Q: How does an antibody grip a site where greasy leucines sit among acidic side chains, next to a strand bearing lysines and a glutamine? That is the problem posed by the nucleoid-associated protein MARTH_orf159 of Metamycoplasma arthritidis.

The target is: MNINEMLKKAKRLQAEMEVEEKEIAKKEFVVKKQGIKVVMLGTRKIKTIEISPALIDPEDPELVQDLVMLAINEAIDIIDEEYDELGDKYSNTSI

The starting antibody Fv is: VH: QVQLVQSGAEVKKPGSSVKVSCKASGGTINDYIVHWVRQAPGQGLEWIGRILPILDRTNYNQKFKGRATITADKSTSTAYMELSSLRSEDTAVYYCARPTMDIDNYLAYWGQGTLVTVSS VL: QIQLTQSPSSLSASVGDRVTITCSASSSISALYWYQQKPGKAPKAWIYYASNLESGVPSRFSGSGSGTDYTLTISSLQPEDFATYYCQQGDRRPLTFGGGTKVEIK

Co-folded model of the target and the binder:
Amino acid sequence: MNINEMLKKAKRLQAEMEVEEKEIAKKEFVVKKQGIKVVMLGTRKIKTIEISPALIDPEDPELVQDLVMLAINEAIDIIDEEYDELGDKYSNTSI
Amino acid sequence: QVQLVQSGAEVKKPGSSVKVSCKASGGTINDYIVHWVRQAPGQGLEWIGRILPILDRTNYNQKFKGRATITADKSTSTAYMELSSLRSEDTAVYYCARPTMDIDNYLAYWGQGTLVTVSS
Amino acid sequence: QIQLTQSPSSLSASVGDRVTITCSASSSISALYWYQQKPGKAPKAWIYYASNLESGVPSRFSGSGSGTDYTLTISSLQPEDFATYYCQQGDRRPLTFGGGTKVEIK
């Protein structure tokens, strides 16, 4: 395999990976915690946060704060794994 | 489908303590609030308190504060309710209950109940 | 805390009757739930957010209301509907239940 053929193969694989990356970015990732629903896009932008009214208690504000943090962080972890798996798929390609 | 399985009936003397367990089967309780509710014979339902195991956060009905202790063991997906300084008025069936993920105070799933009898 | 008053405390009815149970809250609420309990059994979740039937609940059951005044209606009473019904509010801790309404066969 000459160097020009190797370069052509690398460009094709990169284009394929970029298409798959764009598909992940369009996905909605939904995470639920008790009384909390977070919808995050594959871009890691938050689309919506839904909070049960019963969690809104002035005497216990930290409960809702902690649940929202757990939900957001889990959504980010799930999205990170999607991109890591995509990267692994293409990382076994030698040039 | 989740099932909540509670420990067996207990007979206790006044002044003692009881600890009731509630284990999830076919699922987990770790990400859900677990509520404890009791029902004295021929009476209505009374909320004791709740725990969210993933955060180890508890809330108690003021009536039971100082006597009730609600805990959870995440490794076994089991919640516990301990009631101390027992009186004859504490004779009741004790239930654990779990909500749906979307509605935190709606008691969608109930354990079978644990009869605690306090008699001299 | 929010008190829930159920009415009546008991009623006797025949199969086929229309039955209406009321639940009044001491202050305005938005999270009102209903439970059915048969003797010797744990309560069963029945209606959530005043009007939504839990899975498996027959369509002869309906719930309505808002604010302080709520109802549960059975349009045509069946033998399996003889039970005690409890309302519960989920707005404020402590969670509170109505005193129950026992529906008995006449």
């Amino acid at each position: 395999m000459n160097i020009n053929e190797m370069l052509k193969k690398a460009k094709r694989l990169q284009a394929e990976m970029e298409v798959e990356e764009k598909e992940i970015a369009k996905k909605e990732f939904v995470v639920k915690k008790q009384g909390i629903k977070v919808v995050m896009l594959g871009t890691r932008k938050i689309k919506t946060i839904e909070i049960s009214p019963a969690l809104i208690d002035p005497e216990d504000p930290e409960l809702v704060q902690d649940l929202v943090m757990l939900a957001i962080n889990e959504a980010i972890d799930i999205i990170d794994e999607e991109y890591d798996e995509l990267g692994d798929k293409y990382s076994n390609t030698s040039i | 489908q989740v099932q909540l399985v509670q420990s067996g009936a207990e007979v206790k003397k006044p002044g003692s303590s009881v600890k009731v367990s509630c284990k999830a089967s076919g699922g987990t309780i770790n990400d859900y609030i677990v509520h404890w509710v009791r029902q004295a014979p021929g009476q209505g339902l009374e909320w004791i308190g709740r725990i969210l195991p993933i955060l180890d956060r508890t809330n108690y009905n003021q009536k039971f504060k100082g006597r009730a202790t609600i805990t959870a063991d995440k490794s076994t997906s089991t919640a516990y309710m301990e009631l101390s300084s027992l009186r004859s008025e504490d004779t009741a069936v004790y239930y654990c209950a779990r909500p749906t993920m979307d509605i935190d105070n709606y008691l969608a799933y109930w354990g079978q109940g644990t009869l605690v009898t306090v008699s001299s | 805390q929010i008190q829930l008053t159920q009415s009546p405390s008991s009623l006797s009815a025949s199969v086929g009757d229309r039955v209406t149970i009321t639940c009044s809250a001491s202050s305005s609420i938005s999270a009102l739930y209903w439970y059915q309990q048969k003797p010797g059994k744990a309560p069963k979740a029945w209606i959530y957010y005043a009007s939504n039937l839990e899975s498996g609940v027959p369509s002869r059951f309906s719930g309505s209301g808002s604010g302080t005044d709520y109802t549960l209606t059975i349009s045509s009473l069946q033998p399996e509907d003889f039970a005690t019904y409890y309302c519960q509010q989920g707005d404020r801790r402590p969670l509170t239940f109505g005193g129950g309404t026992k529906v008995e066969i006449k």

A: It has to cover the leucines while finding partners for the polar groups. The structures and outcomes here all come from computational prediction, so real binding may differ. Numbering is sequential along each chain, and antibody residues are marked heavy or light.

At the start, heavy L52, I54 and L55 in CDR-H2 cover the target helix around L67 and L70, while heavy I33 and M101 meet the target's K32 to G35 stretch. Heavy R57 forms salt bridges with target D60 and D66, and light R93 with D57 and D60.

Q: What happens with heavy D31K and N59P?

A: The pair ranks worse than the start. Heavy D31 in CDR-H1 grazes target K33 and Q34, and heavy N59 in CDR-H2 grazes D60. The variant cannot be placed reliably, so repulsion between lysines or backbone strain from proline is only a possibility.

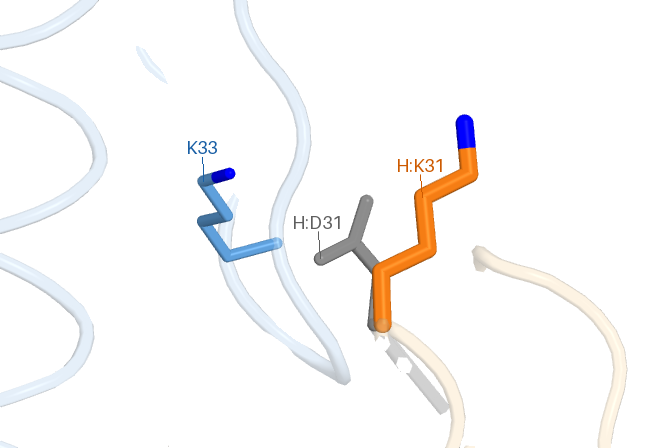
Heavy D31K is laid onto the earlier pose near target K33, with the old side chain gray, the new one orange and the target blue. In every panel, a dashed line is a polar contact in that particular model; the text goes by what most predictions agree on, which may be fewer bonds.

Q: And heavy L52I alone?

A: Predicted binding is reduced. The leucine rests against target L67, whereas the isoleucine variant has no dependable pose. The contacts do not explain why moving a methyl group costs this design anything.

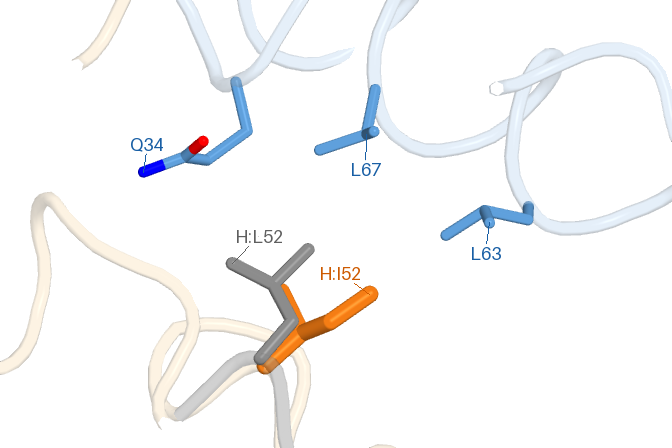
Heavy L52I is shown with target Q34, L63 and L67.

Q: What about heavy P99L with M101Y, in CDR-H3?

A: Together they are predicted to be harmful. Heavy P99 skims target Q34, while heavy M101 lies against K32 and K33 and shares a backbone hydrogen bond with G35. The variant's placement is uncertain. Losing proline may loosen the loop, but neither substitution is isolated.

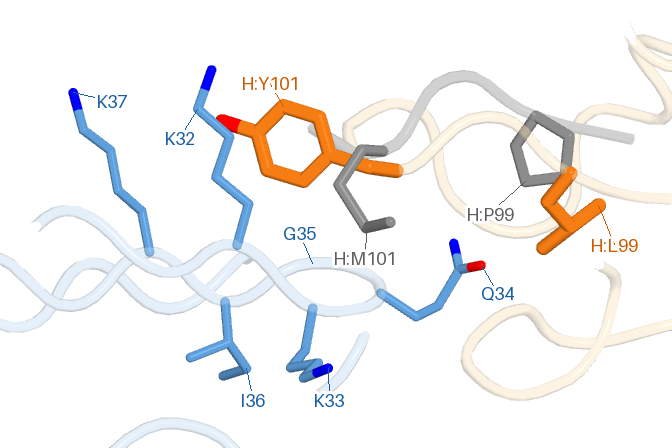
Heavy P99L and M101Y appear beside target K32 through K37.

Q: How do heavy M101Q and D104Y fare?

A: They rank worse, and the start remains the incumbent. Besides heavy M101, this alters heavy D104, which contacts target Q34 and L55 and hydrogen bonds to S52. No clear pose emerges; tyrosine may be too bulky there, or glutamine too polar for the lysines' carbon chains.

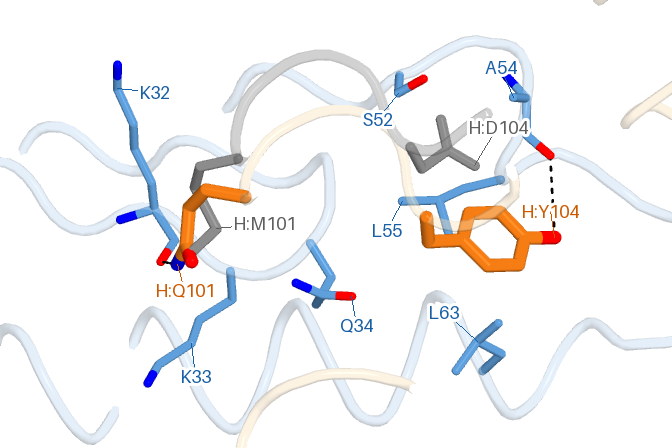
Heavy M101Q and D104Y are drawn with target residues including K32, K33, Q34, S52 and L55.

Q: What do heavy I33F and N59H do?

A: Predicted binding is improved, and both enter the incumbent. In CDR-H1, heavy F33 keeps the isoleucine's backbone hydrogen bond and packing with target Q34, and also reaches L63. Heavy H59 turns a glancing contact with target D60 into a hydrogen bond, although light R93 loses its salt bridge there. The ring plausibly helps by spanning strand and helix, but this round cannot divide the credit.

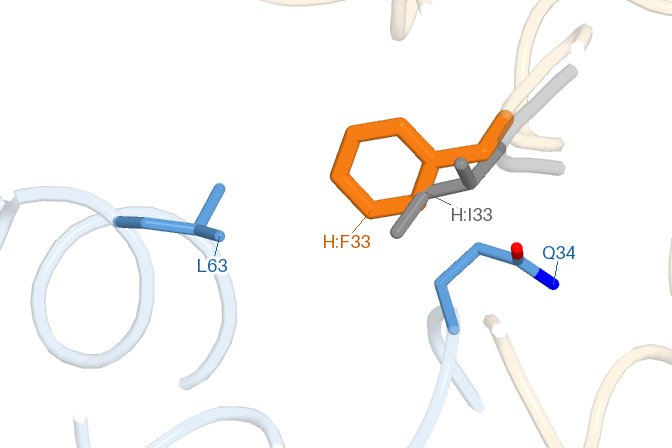
Heavy I33F is shown with target Q34 and L63.

Q: Where do heavy Y32V and L55Y lead?

A: To a far worse rank than the incumbent's. Heavy Y32 leans on target Q34, and heavy L55 sits against D66, L67 and L70. The variant has no trustworthy pose. The helix may favor leucine over an aromatic ring, though shrinking heavy Y32 could also matter.

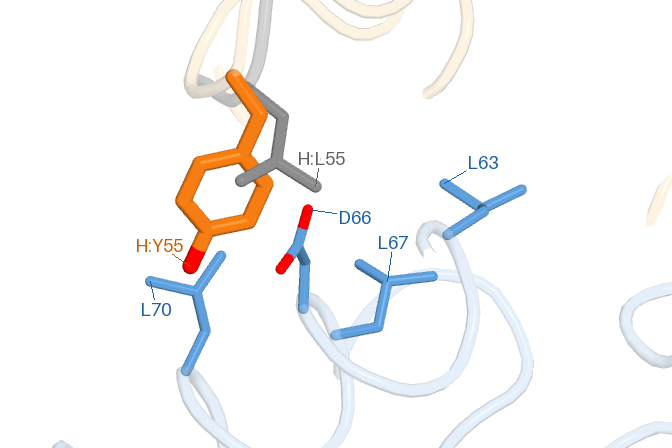
Heavy L55Y is laid onto the earlier pose beside target L63, D66, L67 and L70.

Q: And heavy L55F with T100V?

A: This is predicted to be very damaging. Heavy F55 retains target D66 and L70 but loses L67. Heavy V100 only brushes target Q34, without the backbone hydrogen bond seen with threonine. Either loss could account for the drop.

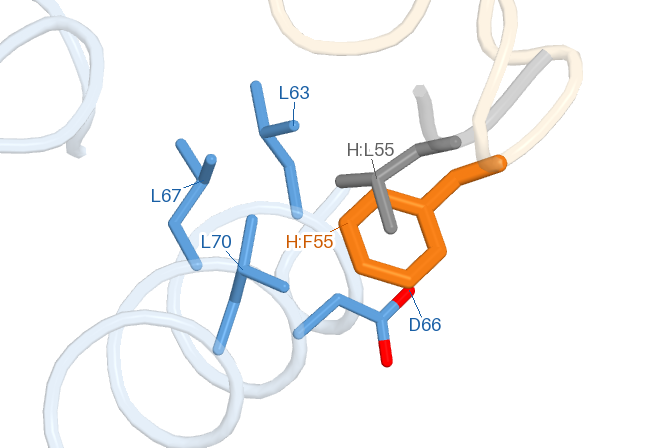
Heavy L55F appears with target L63, D66, L67 and L70.

Q: What comes of heavy F33I plus D104T?

A: Predicted binding is sharply reduced. Heavy I33 still holds target Q34 but no longer reaches L63, while heavy T104 keeps Q34 and adds L55. The missing ring is the likelier cause, although the lost charge may contribute.

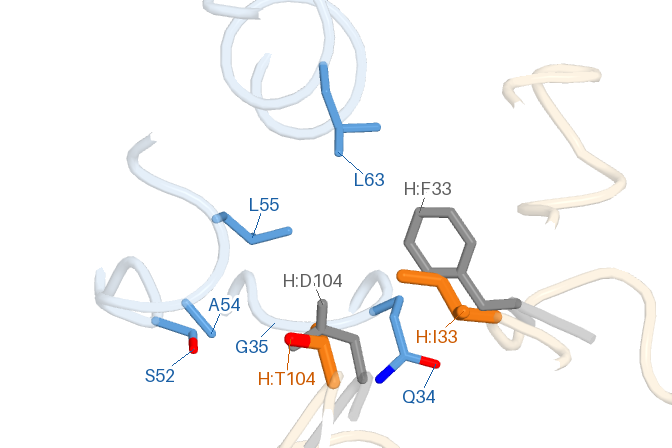
Heavy F33I and D104T are drawn with target Q34, G35, S52, A54, L55 and L63.

Q: How about heavy F33Y and R57H?

A: They rank far worse, with no reliable pose. Heavy F33 packs with target Q34 and L63, and heavy R57 pairs with D60 and D66. Histidine is short and mostly neutral, so it probably cannot replace those salt bridges; tyrosine's hydroxyl may add its own penalty.

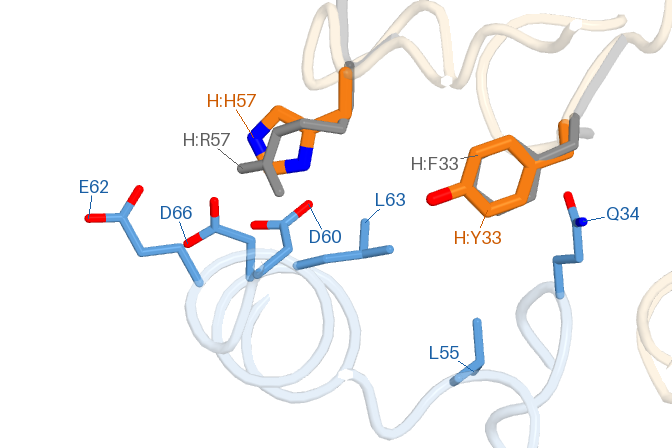
Heavy F33Y and R57H are shown with target Q34, L55, D60, E62, L63 and D66.

Q: What does heavy F33L do by itself?

A: It is predicted to be very harmful. Without the ring against target Q34 and L63, the complex cannot be modelled with confidence. Hydrophobicity alone appears insufficient here.

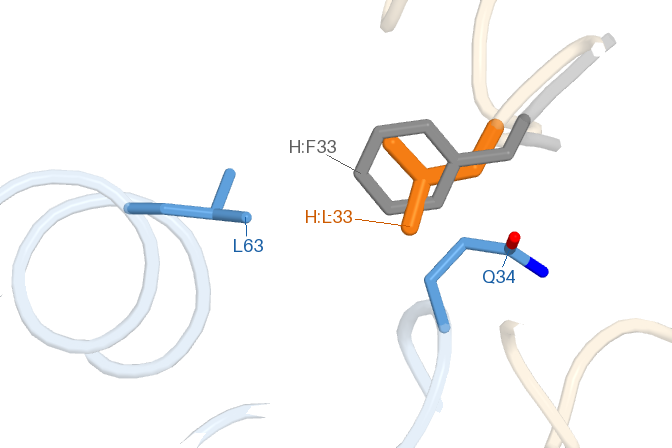
Heavy F33L appears beside target Q34 and L63.

Q: And heavy F33N?

A: Predicted binding is greatly reduced. Asparagine still touches target Q34, but the backbone hydrogen bond and the L63 contact go. Gains elsewhere, including heavy H59 against target L63 and heavy D104 against G35, apparently do not compensate.

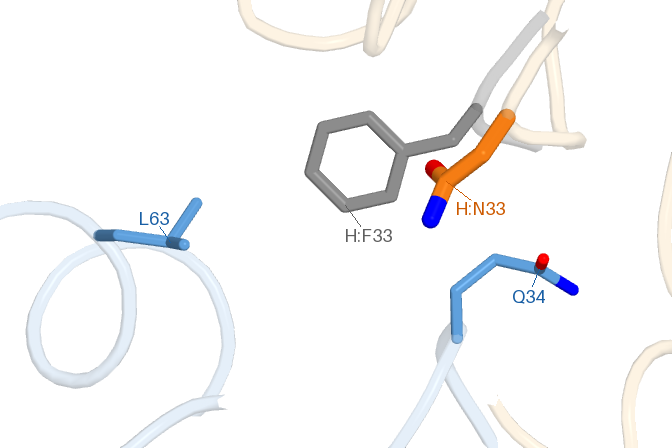
Heavy F33N is drawn with target Q34 and L63.

Q: What does heavy L52I do in the present incumbent?

A: Here it is predicted to be advantageous, and it is carried forward. Both side chains only graze target Q34, L63 and L67, while heavy D104 gains a hydrogen bond to S52. The same substitution ranks worse in the starting design, so its effect seems to depend on heavy F33, H59 or both. Its own contacts do not show why.

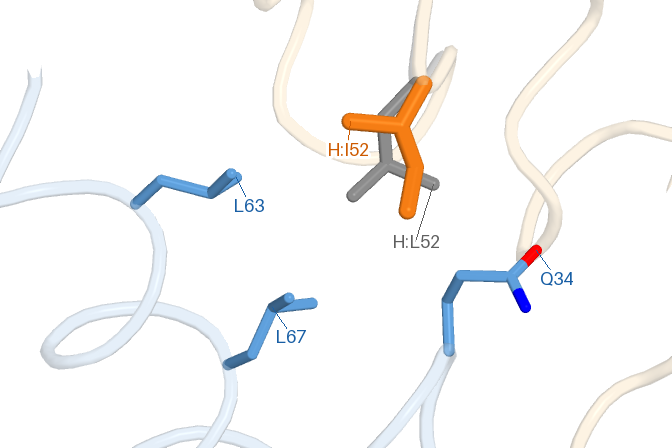
Heavy L52I appears with target Q34, L63 and L67.

Q: What follows from heavy Y32H and F33V?

A: The pair ranks far worse and has no convincing pose. In this incumbent heavy Y32 only skims target Q34, whereas heavy F33 engages Q34 and L63. Valine's short reach is a reasonable suspect, though histidine cannot be cleared.

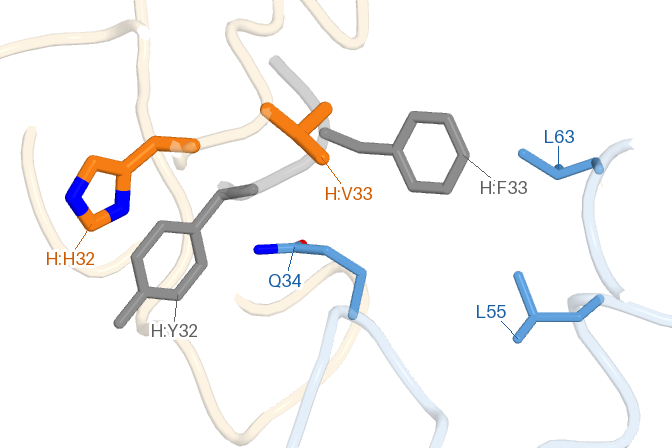
Heavy Y32H and F33V are shown with target Q34, L55 and L63.

Q: How does heavy F33Q compare?

A: It is predicted to be severely damaging. Glutamine loses target L63 and scarcely meets Q34. Heavy T100 and M101 also lose their backbone hydrogen bonds to Q34, suggesting that the ring helps seat CDR-H3.

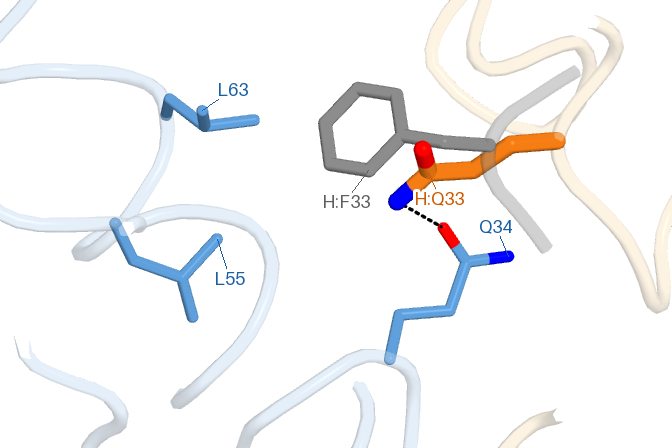
Heavy F33Q is drawn beside target Q34, L55 and L63.

Q: What about heavy H59N with M101F?

A: The combination is predicted to be helpful and becomes the incumbent. Heavy N59 gives up the hydrogen bond to target D60. Heavy F101 keeps methionine's contacts and extends its packing to target G35 and I36. Heavy D31 gains a salt bridge to target K33 and a backbone hydrogen bond with Q34, while heavy D102 loses its salt bridge to K32 and heavy D104 its bond to S52. Broader coverage of the strand plausibly outweighs the losses, but neither substitution is tested alone.

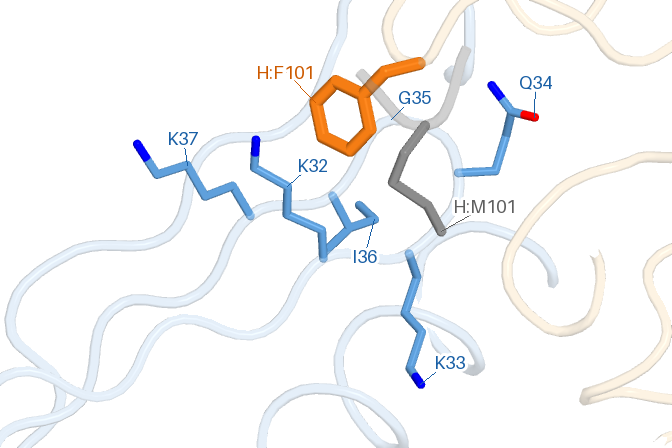
Heavy M101F is shown with target K32 through K37.

Q: And heavy D31E with Y32T?

A: Predicted binding is much reduced. Heavy E31 keeps the salt bridge to target K33 and the backbone bond with Q34, but no longer packs against K33; like aspartate, it lies near the similarly charged E74. Heavy T32 hardly reaches target Q34, where tyrosine rests against it. Looser packing at either position may be responsible.

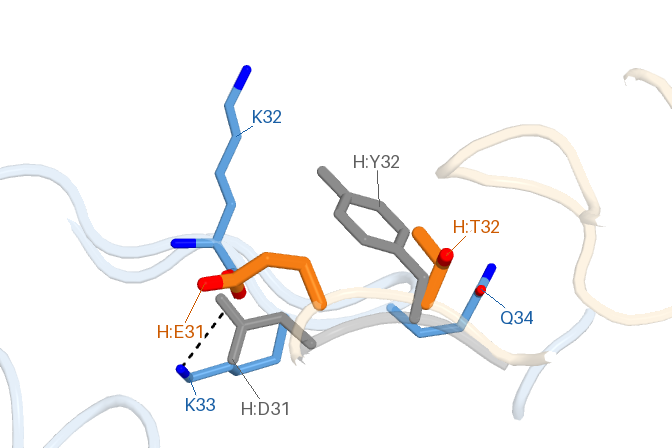
Heavy D31E and Y32T appear with target K32, K33 and Q34.

Q: Which design ranks best overall?

A: The one differing from the start by heavy I33F, L52I and M101F, with heavy 59 back to asparagine. It ranks far better than the start, and its predicted interface is moderately confident.

Its sequence is: VH: QVQLVQSGAEVKKPGSSVKVSCKASGGTINDYFVHWVRQAPGQGLEWIGRIIPILDRTNYNQKFKGRATITADKSTSTAYMELSSLRSEDTAVYYCARPTFDIDNYLAYWGQGTLVTVSS VL: QIQLTQSPSSLSASVGDRVTITCSASSSISALYWYQQKPGKAPKAWIYYASNLESGVPSRFSGSGSGTDYTLTISSLQPEDFATYYCQQGDRRPLTFGGGTKVEIK

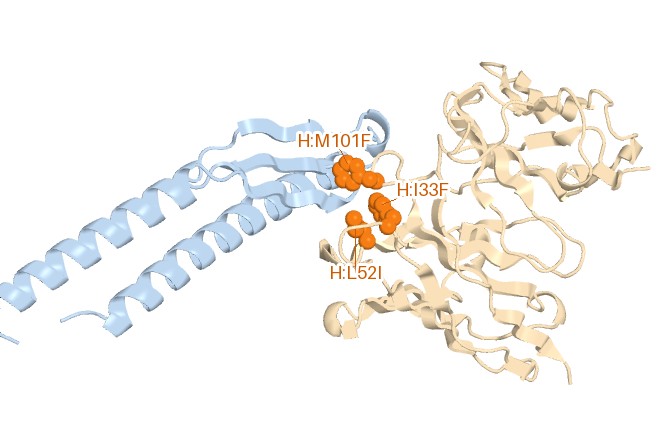
The whole complex shows the target in pale blue, the binder in pale orange and side chains differing from the start as orange spheres.

Q: What does this target want from a binder?

A: Most clearly, the predictions favor phenylalanine at heavy 33, spanning target Q34 and L63. Leucine, asparagine and glutamine there each rank far worse. Heavy Y32, T100 and D104 also surround target Q34, and the best design lays heavy F101 along K32 to I36, with heavy D31 paired to K33.

Over target L67 and L70, the favored design has aliphatic side chains at heavy 52, 54 and 55, although isoleucine's advantage at heavy 52 depends on the surrounding sequence. The acidic patch is met by arginines: heavy R57 for target D60 and D66, and light R93 for D57.

Less firmly, because the evidence comes from paired substitutions, the predictions argue against aromatics at heavy 55, smaller residues at heavy 32, and replacing heavy R57, T100 or D104.